# Minibinder variants against a Cohnella DUF4183 protein

The target is a DUF4183 domain-containing protein from Cohnella.

Target sequence: MPVPVPLPEPTSFVAVTVEGGFGFPNISGTSYVTFYPGMTLRQALFATGRVQFGPNGFIVSVAGIPVGGPIGLTVRYNGRVIPQTLLDLPITPGSTITLSLFYF

Starting binder sequence: RSPKELWALWDELYPFEFEYEDAKREPYRIISRLDRLERRLGEGSRLGRLVERMKRPVLREVDRLDQFQNGIEDILAQ

A model of the two together, with the target as the first chain:
């Protein structure tokens, strides 16, 4: 009477990398966030604790650095530049999100 | 709107976003140089205040470029 025991689902992660470049040399680093089905880019970024969102849903700070004016932010999803209006799209397990800060 | 449709729309719009961001580089370079000049001449001095006023039309140009980007974002949000 053997009953098959289902194997546990493997734990997957999302890598969220902050790149400061020459302008912000002390903020760079990667956070790993546990993936769950339906997770969006916004949810992954929020889970890092390093990203603050304003009332319109756009990022207002990264790693304590205010975004705006002379400070720009590029968001990449799996290497592709994306606009912040797409942050509510679902992601795949093992995805990489990169936040690059720069001075104009 | 589906994720596929949003990605296709972004494929059409991202060259304009790139152009907008690139267009901001020169105004901010000018502002940075004027900031340095203002500090050199003395913030709050007569000459420093003239330099501060020189920044105003450059900052208005940045604001107009940001209004263009708002249009891109509005299209994507439809």
């Amino acid at each position: 009477m053997p009953v098959p025991v289902p194997l546990p689902e493997p734990t997957s992660f999302v890598a969220v990398t902050v790149e400061g470049g020459f302008g912000f040399p002390n903020i760079s680093g990667t956070s790993y966030v546990t993936f769950y089905p339906g997770m969006t880019l916004r949810q992954a970024l929020f889970a890092t604790g390093r990203v603050q969102f304003g009332p319109n849903g756009f990022i207002v700070s990264v790693a304590g650095i205010p975004v705006g004016g002379p400070i720009g932010l590029t968001v990449r999803y799996n290497g592709r530049v994306i606009p912040q209006t797409l942050l509510d799209l679902p992601i795949t397990p093992g995805s990489t999100i990169t936040l690059s800060l720069f001075y104009f | 709107r589906s994720p596929k449709e949003l990605w296709a729309l972004w494929d059409e719009l991202y060259p304009f976003e790139f152009e907008y961001e690139d267009a901001k580089r020169e105004p901010y370079r000018i502002i940075s140089r004027l900031d340095r000049l203002e500090r050199r001449l003395g913030e709050g001095s007569r000459l420093g205040r003239l330099v501060e006023r020189m920044k105003r039309p450059v900052l208005r140009e940045v604001d107009r470029l940001d209004q263009f980007q708002n249009g891109i974002e509005d299209i994507l949000a439809q």

All structures and outcomes here come from computational prediction, and none has been confirmed by experiment.

## Trial 1: valine 51 to isoleucine, glutamate 73 to aspartate

These two mutations in the binder's second helix rank about level with the starting design, which remains the parent. Neither side chain at position 51 keeps contact with the target. Glu73 lies against target Phe58 and Thr85, while the shorter Asp73 retains only Thr85. Elsewhere, binder Glu21 settles against target Phe104.

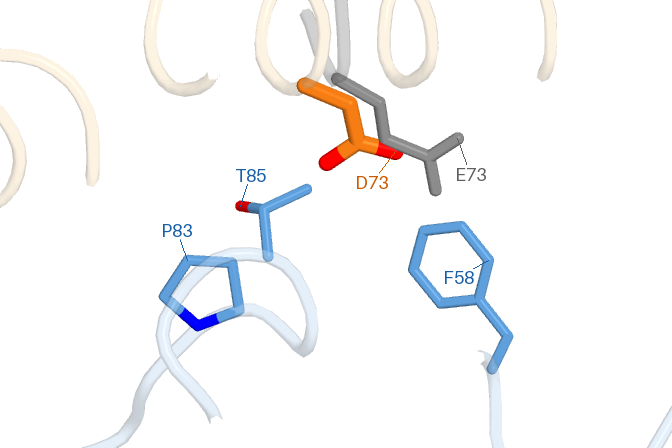
Glutamate 73 to aspartate beside target Phe58, Pro83 and Thr85, with the old side chain gray, the new one orange and target residues blue. In every panel, a dashed line is a polar contact in that particular model; the text counts only contacts that most of the models share.

## Trial 2: lysine 24 to arginine, arginine 25 to proline

The pair is predicted to weaken binding greatly and is dropped. In the parent, both first-helix residues rest on target Phe104, but the variant cannot be placed reliably. Proline lacks the backbone hydrogen that a helix needs, making it a plausible cause, although the two mutations are not separated.

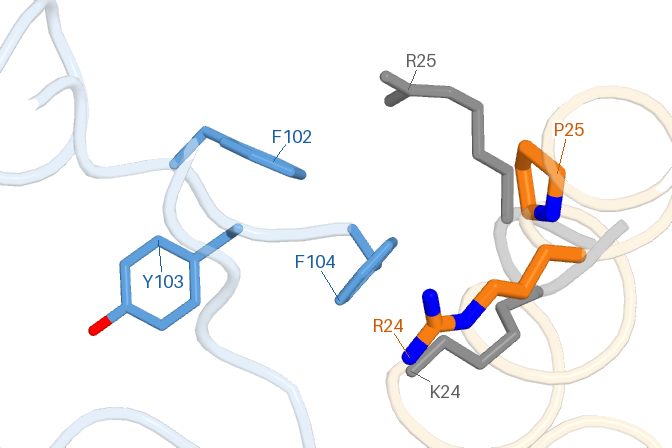
Lysine 24 to arginine and arginine 25 to proline, overlaid on the parent's pose near target Phe102, Tyr103 and Phe104.

## Trial 3: glutamate 21 to proline, leucine 76 to serine

This variant ranks far worse, and the parent stays. Glu21 only grazes target Phe102 and Phe104, while Leu76 sits against target Pro83. The variant has no dependable binding arrangement, which could reflect a distorted first helix, the loss of a nonpolar contact, or both.

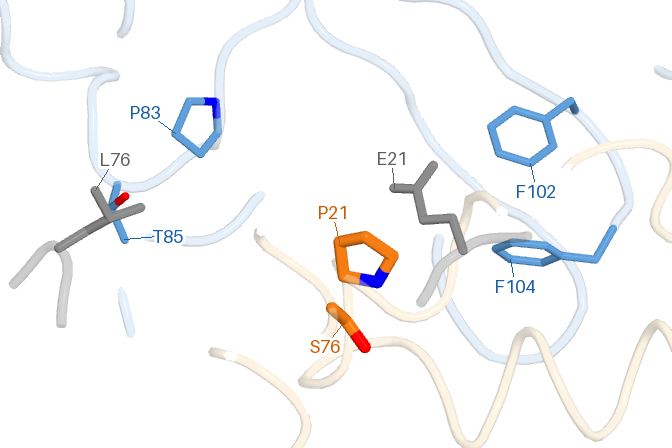
Glutamate 21 to proline and leucine 76 to serine, overlaid on the parent's pose with target Pro83, Thr85, Phe102 and Phe104.

## Trial 4: lysine 24 to tyrosine

With Tyr24, the design is expected to be a much weaker binder and is set aside. Lys24 leans on target Phe104, whereas the variant's placement is uncertain. A rigid ring may not fit where the slender, flexible lysine does.

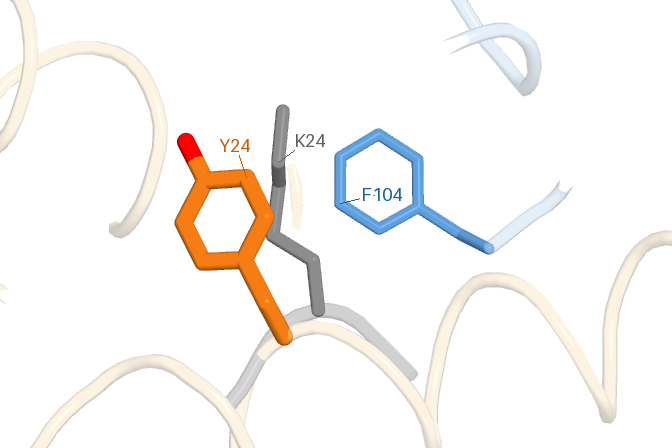
Lysine 24 to tyrosine, superimposed on the parent's pose beside target Phe104.

## Trial 5: tyrosine 28 to glutamine

Glutamine here is far inferior by the score and is not kept. From the first helix, Tyr28 contacts target Gly69, Pro70 and Phe104 and hydrogen bonds to the backbone of that glycine. No reliable complex emerges with Gln28. Glutamine can also hydrogen bond, so the missing ring probably matters most.

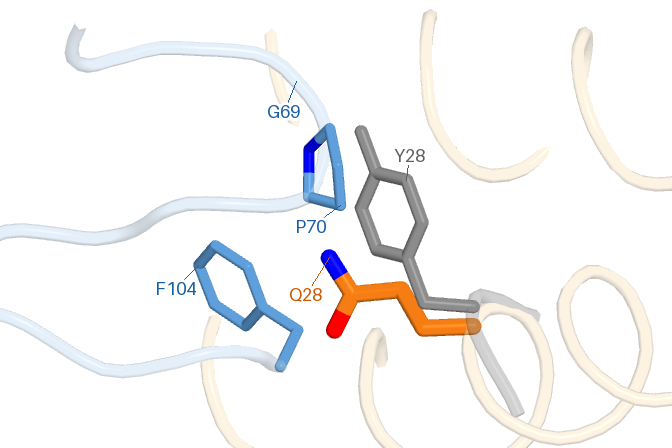
Tyrosine 28 to glutamine, overlaid on the parent's pose with target Gly69, Pro70 and Phe104.

## Trial 6: lysine 24 to phenylalanine

Phe24 ranks far worse than the parent, which stands. The lysine's contact with target Phe104 again gives way to an uncertain complex. Since phenylalanine is tyrosine without the hydroxyl, the shared ring is the likely problem.

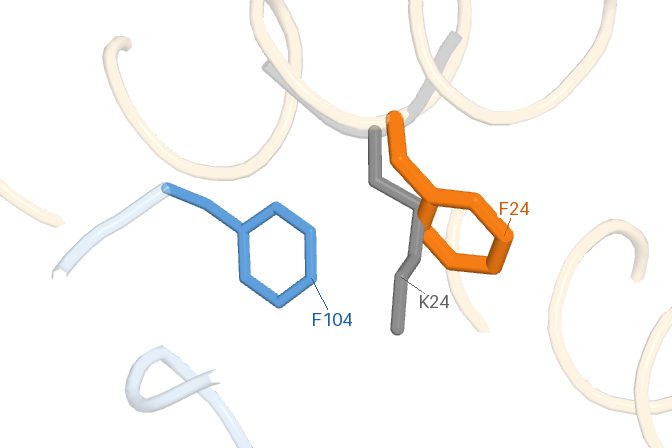
Lysine 24 to phenylalanine, superimposed on the parent's pose beside target Phe104.

## Trial 7: tyrosine 14 to glutamate

The mutation is predicted to strengthen binding greatly, and this variant becomes the parent. Tyr14, in the first helix, has no lasting target contact, but Glu14 forms a salt bridge with target Arg80. Binder Asp11 already pairs with that arginine in the starting design, and a second negative charge plausibly complements it further.

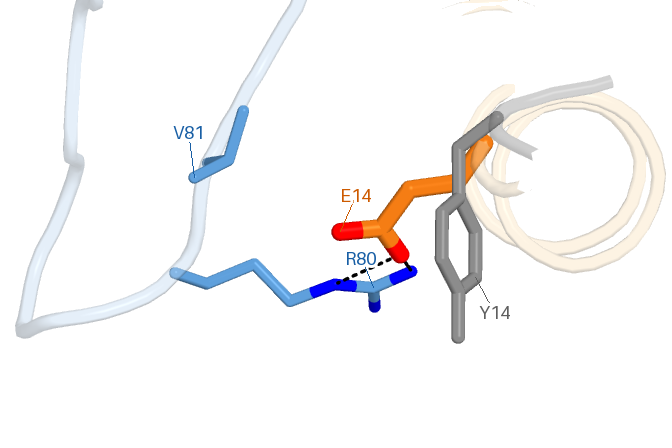
Tyrosine 14 to glutamate near target Arg80 and Val81.

## Trial 8: tryptophan 10 to tyrosine

By the score, Tyr10 is far inferior, so tryptophan stays. Trp10, in the first helix, covers target Val81, Ile82, Pro83 and Leu86 and hydrogen bonds to the valine's backbone. The variant has no trustworthy placement, suggesting that tyrosine cannot reproduce the indole's breadth and bonding geometry.

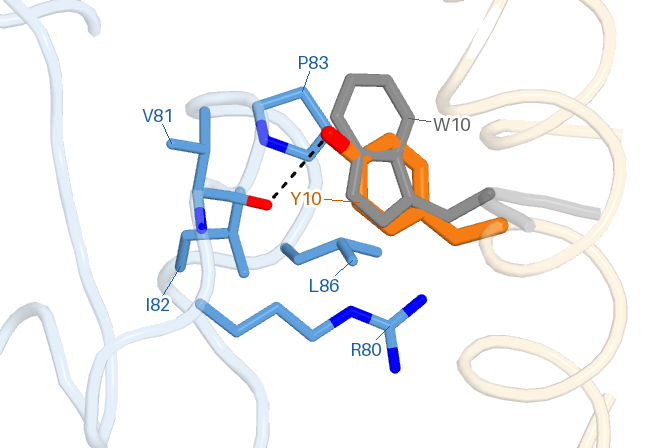
Tryptophan 10 to tyrosine with target Arg80, Val81, Ile82, Pro83 and Leu86.

## Trial 9: glutamate 14 to alanine, tyrosine 28 to tryptophan

Together these leave predicted binding about unchanged, and the parent is retained. Ala14 gives up the salt bridge to target Arg80. Trp28 still meets target Gly69, Pro70 and Phe104, without the hydrogen bond. The larger ring may offset the lost bridge, or some of the gain in trial 7 may come from removing Tyr14.

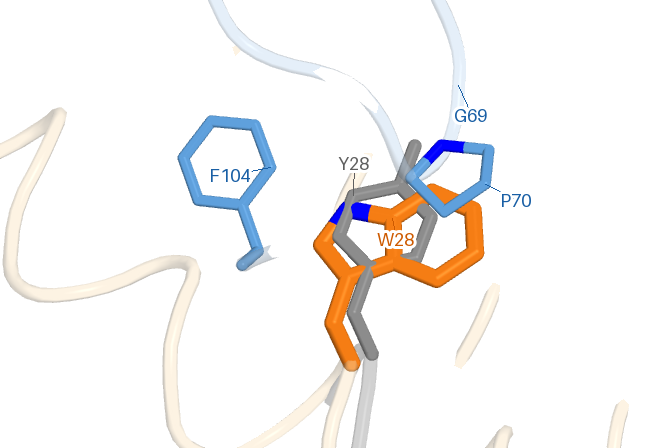
Tyrosine 28 to tryptophan with target Gly69, Pro70 and Phe104.

## Trial 10: glutamate 17 to tyrosine

The Tyr17 variant is expected to be a stronger binder and takes over as the parent. Neither residue at this first-helix position touches the target consistently. On the other helix, Glu73 gains hydrogen bonds to the backbones of target Gln84 and Thr85 and to the threonine's side chain. The benefit may be indirect, as local contacts do not explain it.

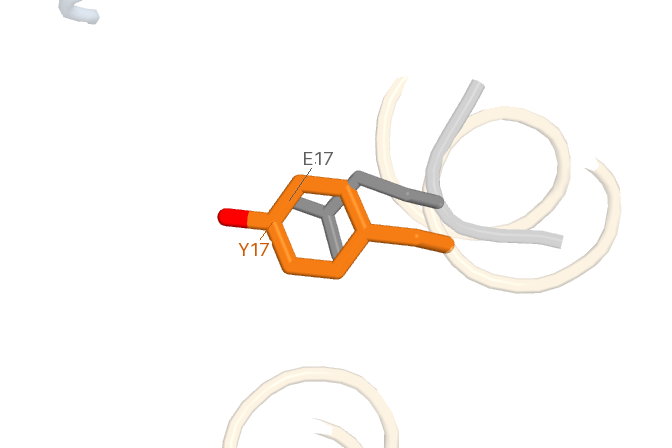
Glutamate 17 to tyrosine, with no target residue close enough to draw.

## Trial 11: glutamate 21 to methionine

Met21 ranks about the same and is not adopted. Like glutamate, it lies against target Phe104. Binder Glu73 loses its hydrogen bonds to the backbones of target Gln84 and Thr85, a hint that these are dispensable.

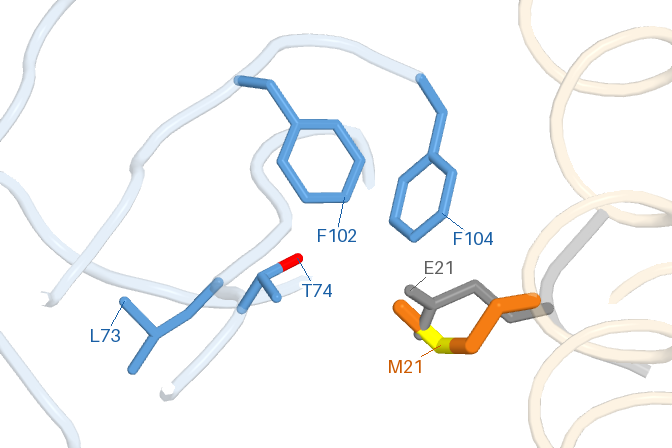
Glutamate 21 to methionine near target Leu73, Thr74, Phe102 and Phe104.

## Trial 12: glutamate 12 to lysine

This charge reversal is neutral by the score, leaving the parent in place. Neither Glu12 nor Lys12 engages the target steadily, which probably explains the tolerance of this first-helix position.

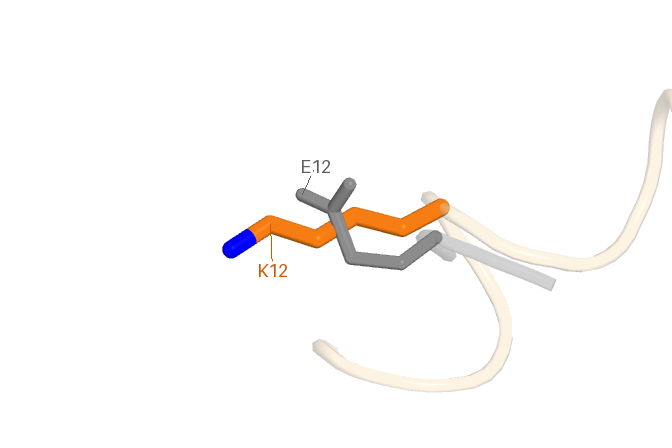
Glutamate 12 to lysine, with no target residue near enough to show.

## Trial 13: tyrosine 28 to serine

Serine is predicted to weaken binding sharply and is discarded. Where Tyr28 spans target Gly69, Pro70 and Phe104, Ser28 yields no convincing complex. Taken with the glutamine and tryptophan variants, this suggests that a broad aromatic face matters more than a hydroxyl.

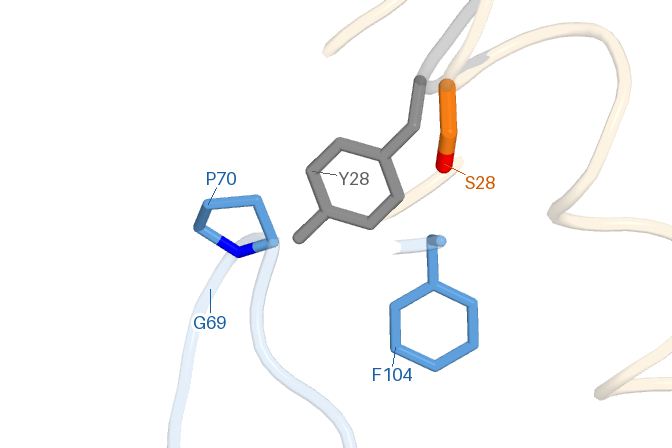
Tyrosine 28 to serine, overlaid on the parent's pose with target Gly69, Pro70 and Phe104.

## Trial 14: glutamate 14 to arginine, glutamate 73 to methionine

The double mutation ranks far worse and is dropped. Arg14 loses the salt bridge to target Arg80 and merely brushes target Val81. Met73 touches target Phe58 and Thr85 but makes none of the glutamate's hydrogen bonds. Repulsion between the two arginines is plausible, though either mutation could contribute.

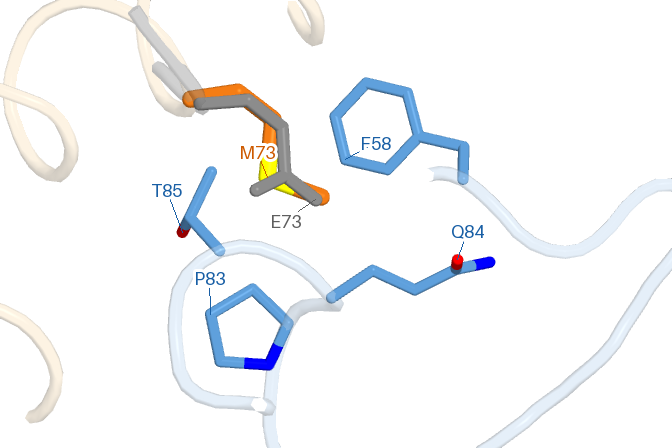
Glutamate 73 to methionine with target Phe58, Pro83, Gln84 and Thr85.

## Trial 15: glutamate 73 to glutamine

A weaker binder is expected with Gln73, so the parent holds. Glutamine contacts target Phe58, Pro83 and Thr85, but the glutamate's hydrogen bonding dwindles to a bond with the threonine's backbone. The side chains are similar in size, which points to a preference for an acidic group.

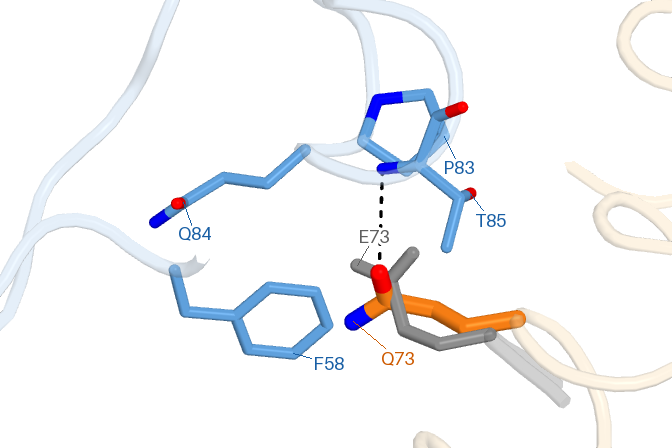
Glutamate 73 to glutamine with target Phe58, Pro83, Gln84 and Thr85.

## Trial 16: glutamate 21 to leucine, glutamine 69 to lysine

The combination is superior by the score and becomes the parent. Leu21 keeps the contact with target Phe104, while binder position 69, in the second helix, has no stable contact before or after. Binder Tyr17 now reaches target Pro83, and Glu73 sheds hydrogen bonds to target Gln84 and Thr85. Leucine may suit its aromatic neighbor, but nonpolar methionine makes no difference there, and neither mutation can be credited alone.

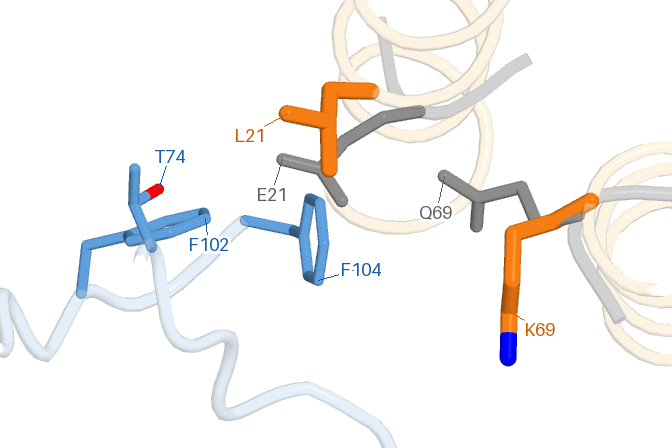
Glutamate 21 to leucine and glutamine 69 to lysine, with target Thr74, Phe102 and Phe104.

## Trial 17: tryptophan 10 to phenylalanine, glutamate 73 to tyrosine

These mutations are predicted to weaken binding, and neither is kept. Phe10 meets target Arg80, Ile82, Pro83 and Leu86 but cannot hydrogen bond to target Val81. Tyr73 adds target Pro83 to the glutamate's contacts. Binder Pro3 and Leu6 gain target Pro90 and Leu89 respectively, while Leu21 leaves target Phe104 and Leu76 leaves target Pro83. Losing the indole, the acid or both may be responsible.

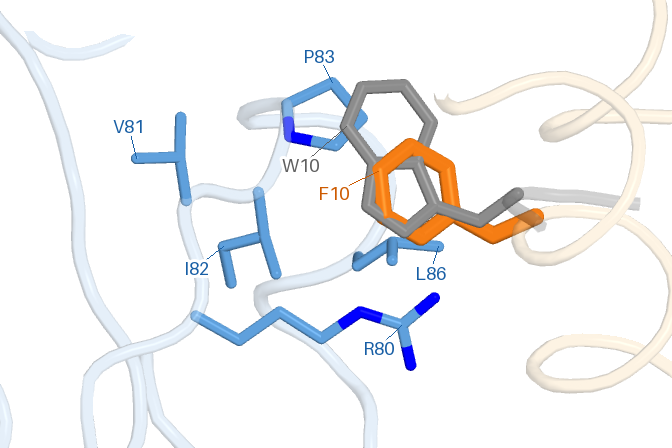
Tryptophan 10 to phenylalanine with target Arg80, Val81, Ile82, Pro83 and Leu86.

## Trial 18: serine 32 to arginine, glutamate 73 to aspartate

This variant ranks better and is carried forward as the parent. Ser32, in the first helix, has no regular target contact, whereas the longer Arg32 hydrogen bonds to the backbone of target Phe104. Asp73 keeps target Thr85 but loses target Phe58, and binder Tyr17 leaves target Pro83. Aspartate brings no evident gain in trial 1, so arginine is the likelier contributor, though it is not tested alone.

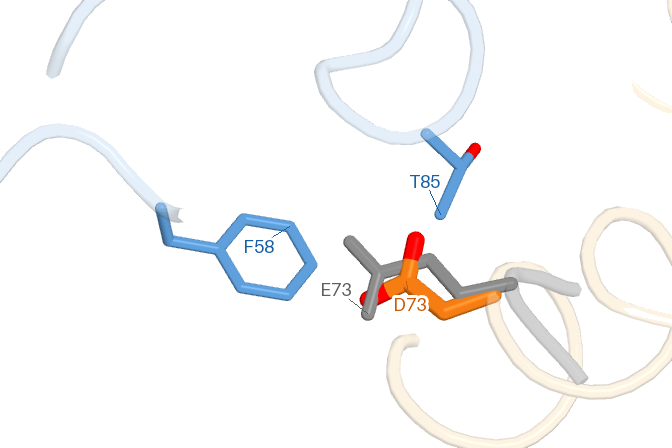
Glutamate 73 to aspartate beside target Phe58 and Thr85.

## Trial 19: lysine 24 to isoleucine

Ile24 is inferior by the score, and lysine stays. Isoleucine still touches target Phe104, but binder Leu21 no longer does. Branching near the backbone may disturb the fit around that ring, at less cost than the aromatic replacements.

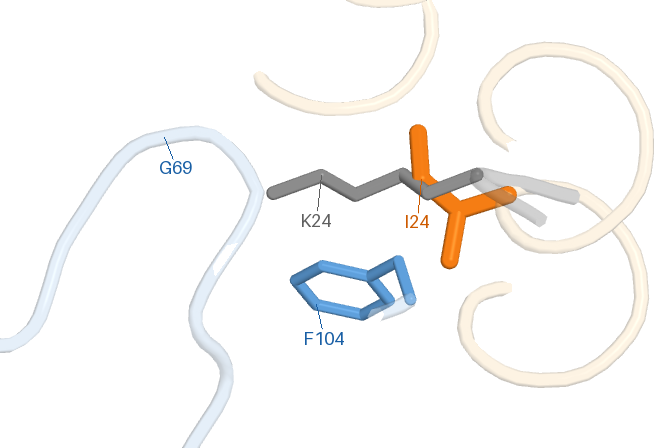
Lysine 24 to isoleucine near target Gly69 and Phe104.

## The final design

The best design comes from trial 18. It ranks far better than the start and has a confidently predicted interface. It carries tyrosine 14 to glutamate, glutamate 17 to tyrosine, glutamate 21 to leucine, serine 32 to arginine, glutamine 69 to lysine and glutamate 73 to aspartate.

Final binder sequence: RSPKELWALWDELEPFYFEYLDAKREPYRIIRRLDRLERRLGEGSRLGRLVERMKRPVLREVDRLDQFKNGIDDILAQ

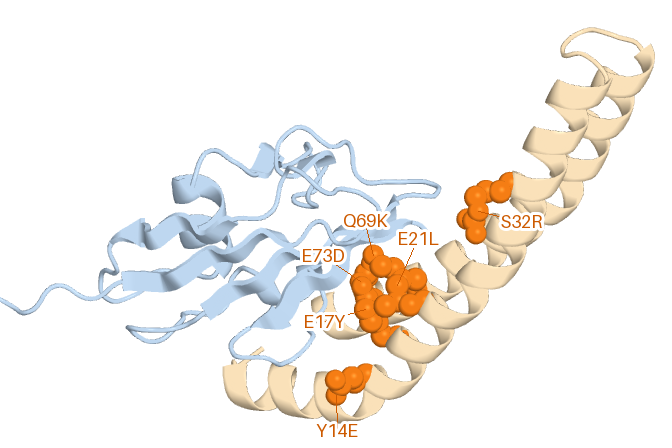
The final complex, with the target pale blue, the binder pale orange and side chains that differ from the start as orange spheres.

## What this target wants from a binder

The predictions favor a first helix that spans two target patches. At one, binder Trp10 supplies a broad ring over target Val81, Ile82, Pro83 and Leu86, together with a hydrogen bond to the target backbone. Binder Pro3, Leu6, Trp7 and Phe18 extend this nonpolar surface, while acidic Asp11 and Glu14 pair with target Arg80.

The other patch centers on target Phe104. Here the predictions favor a large aromatic residue at binder position 28, which also covers target Gly69 and Pro70, and a flexible lysine at 24. Binder Leu21 and Arg25 flank the phenylalanine, and Arg32 reaches its backbone. On the second helix, the favored designs keep an acid at 73 beside target Thr85 and a leucine at 76 against target Pro83.

The predictions disfavor smaller rings at binder position 10, aromatic residues or isoleucine at 24, nonaromatic polar residues at 28 and glutamine at 73. Prolines in the middle of the first helix and a positive charge at 14 also look best avoided, although that evidence comes only from paired mutations.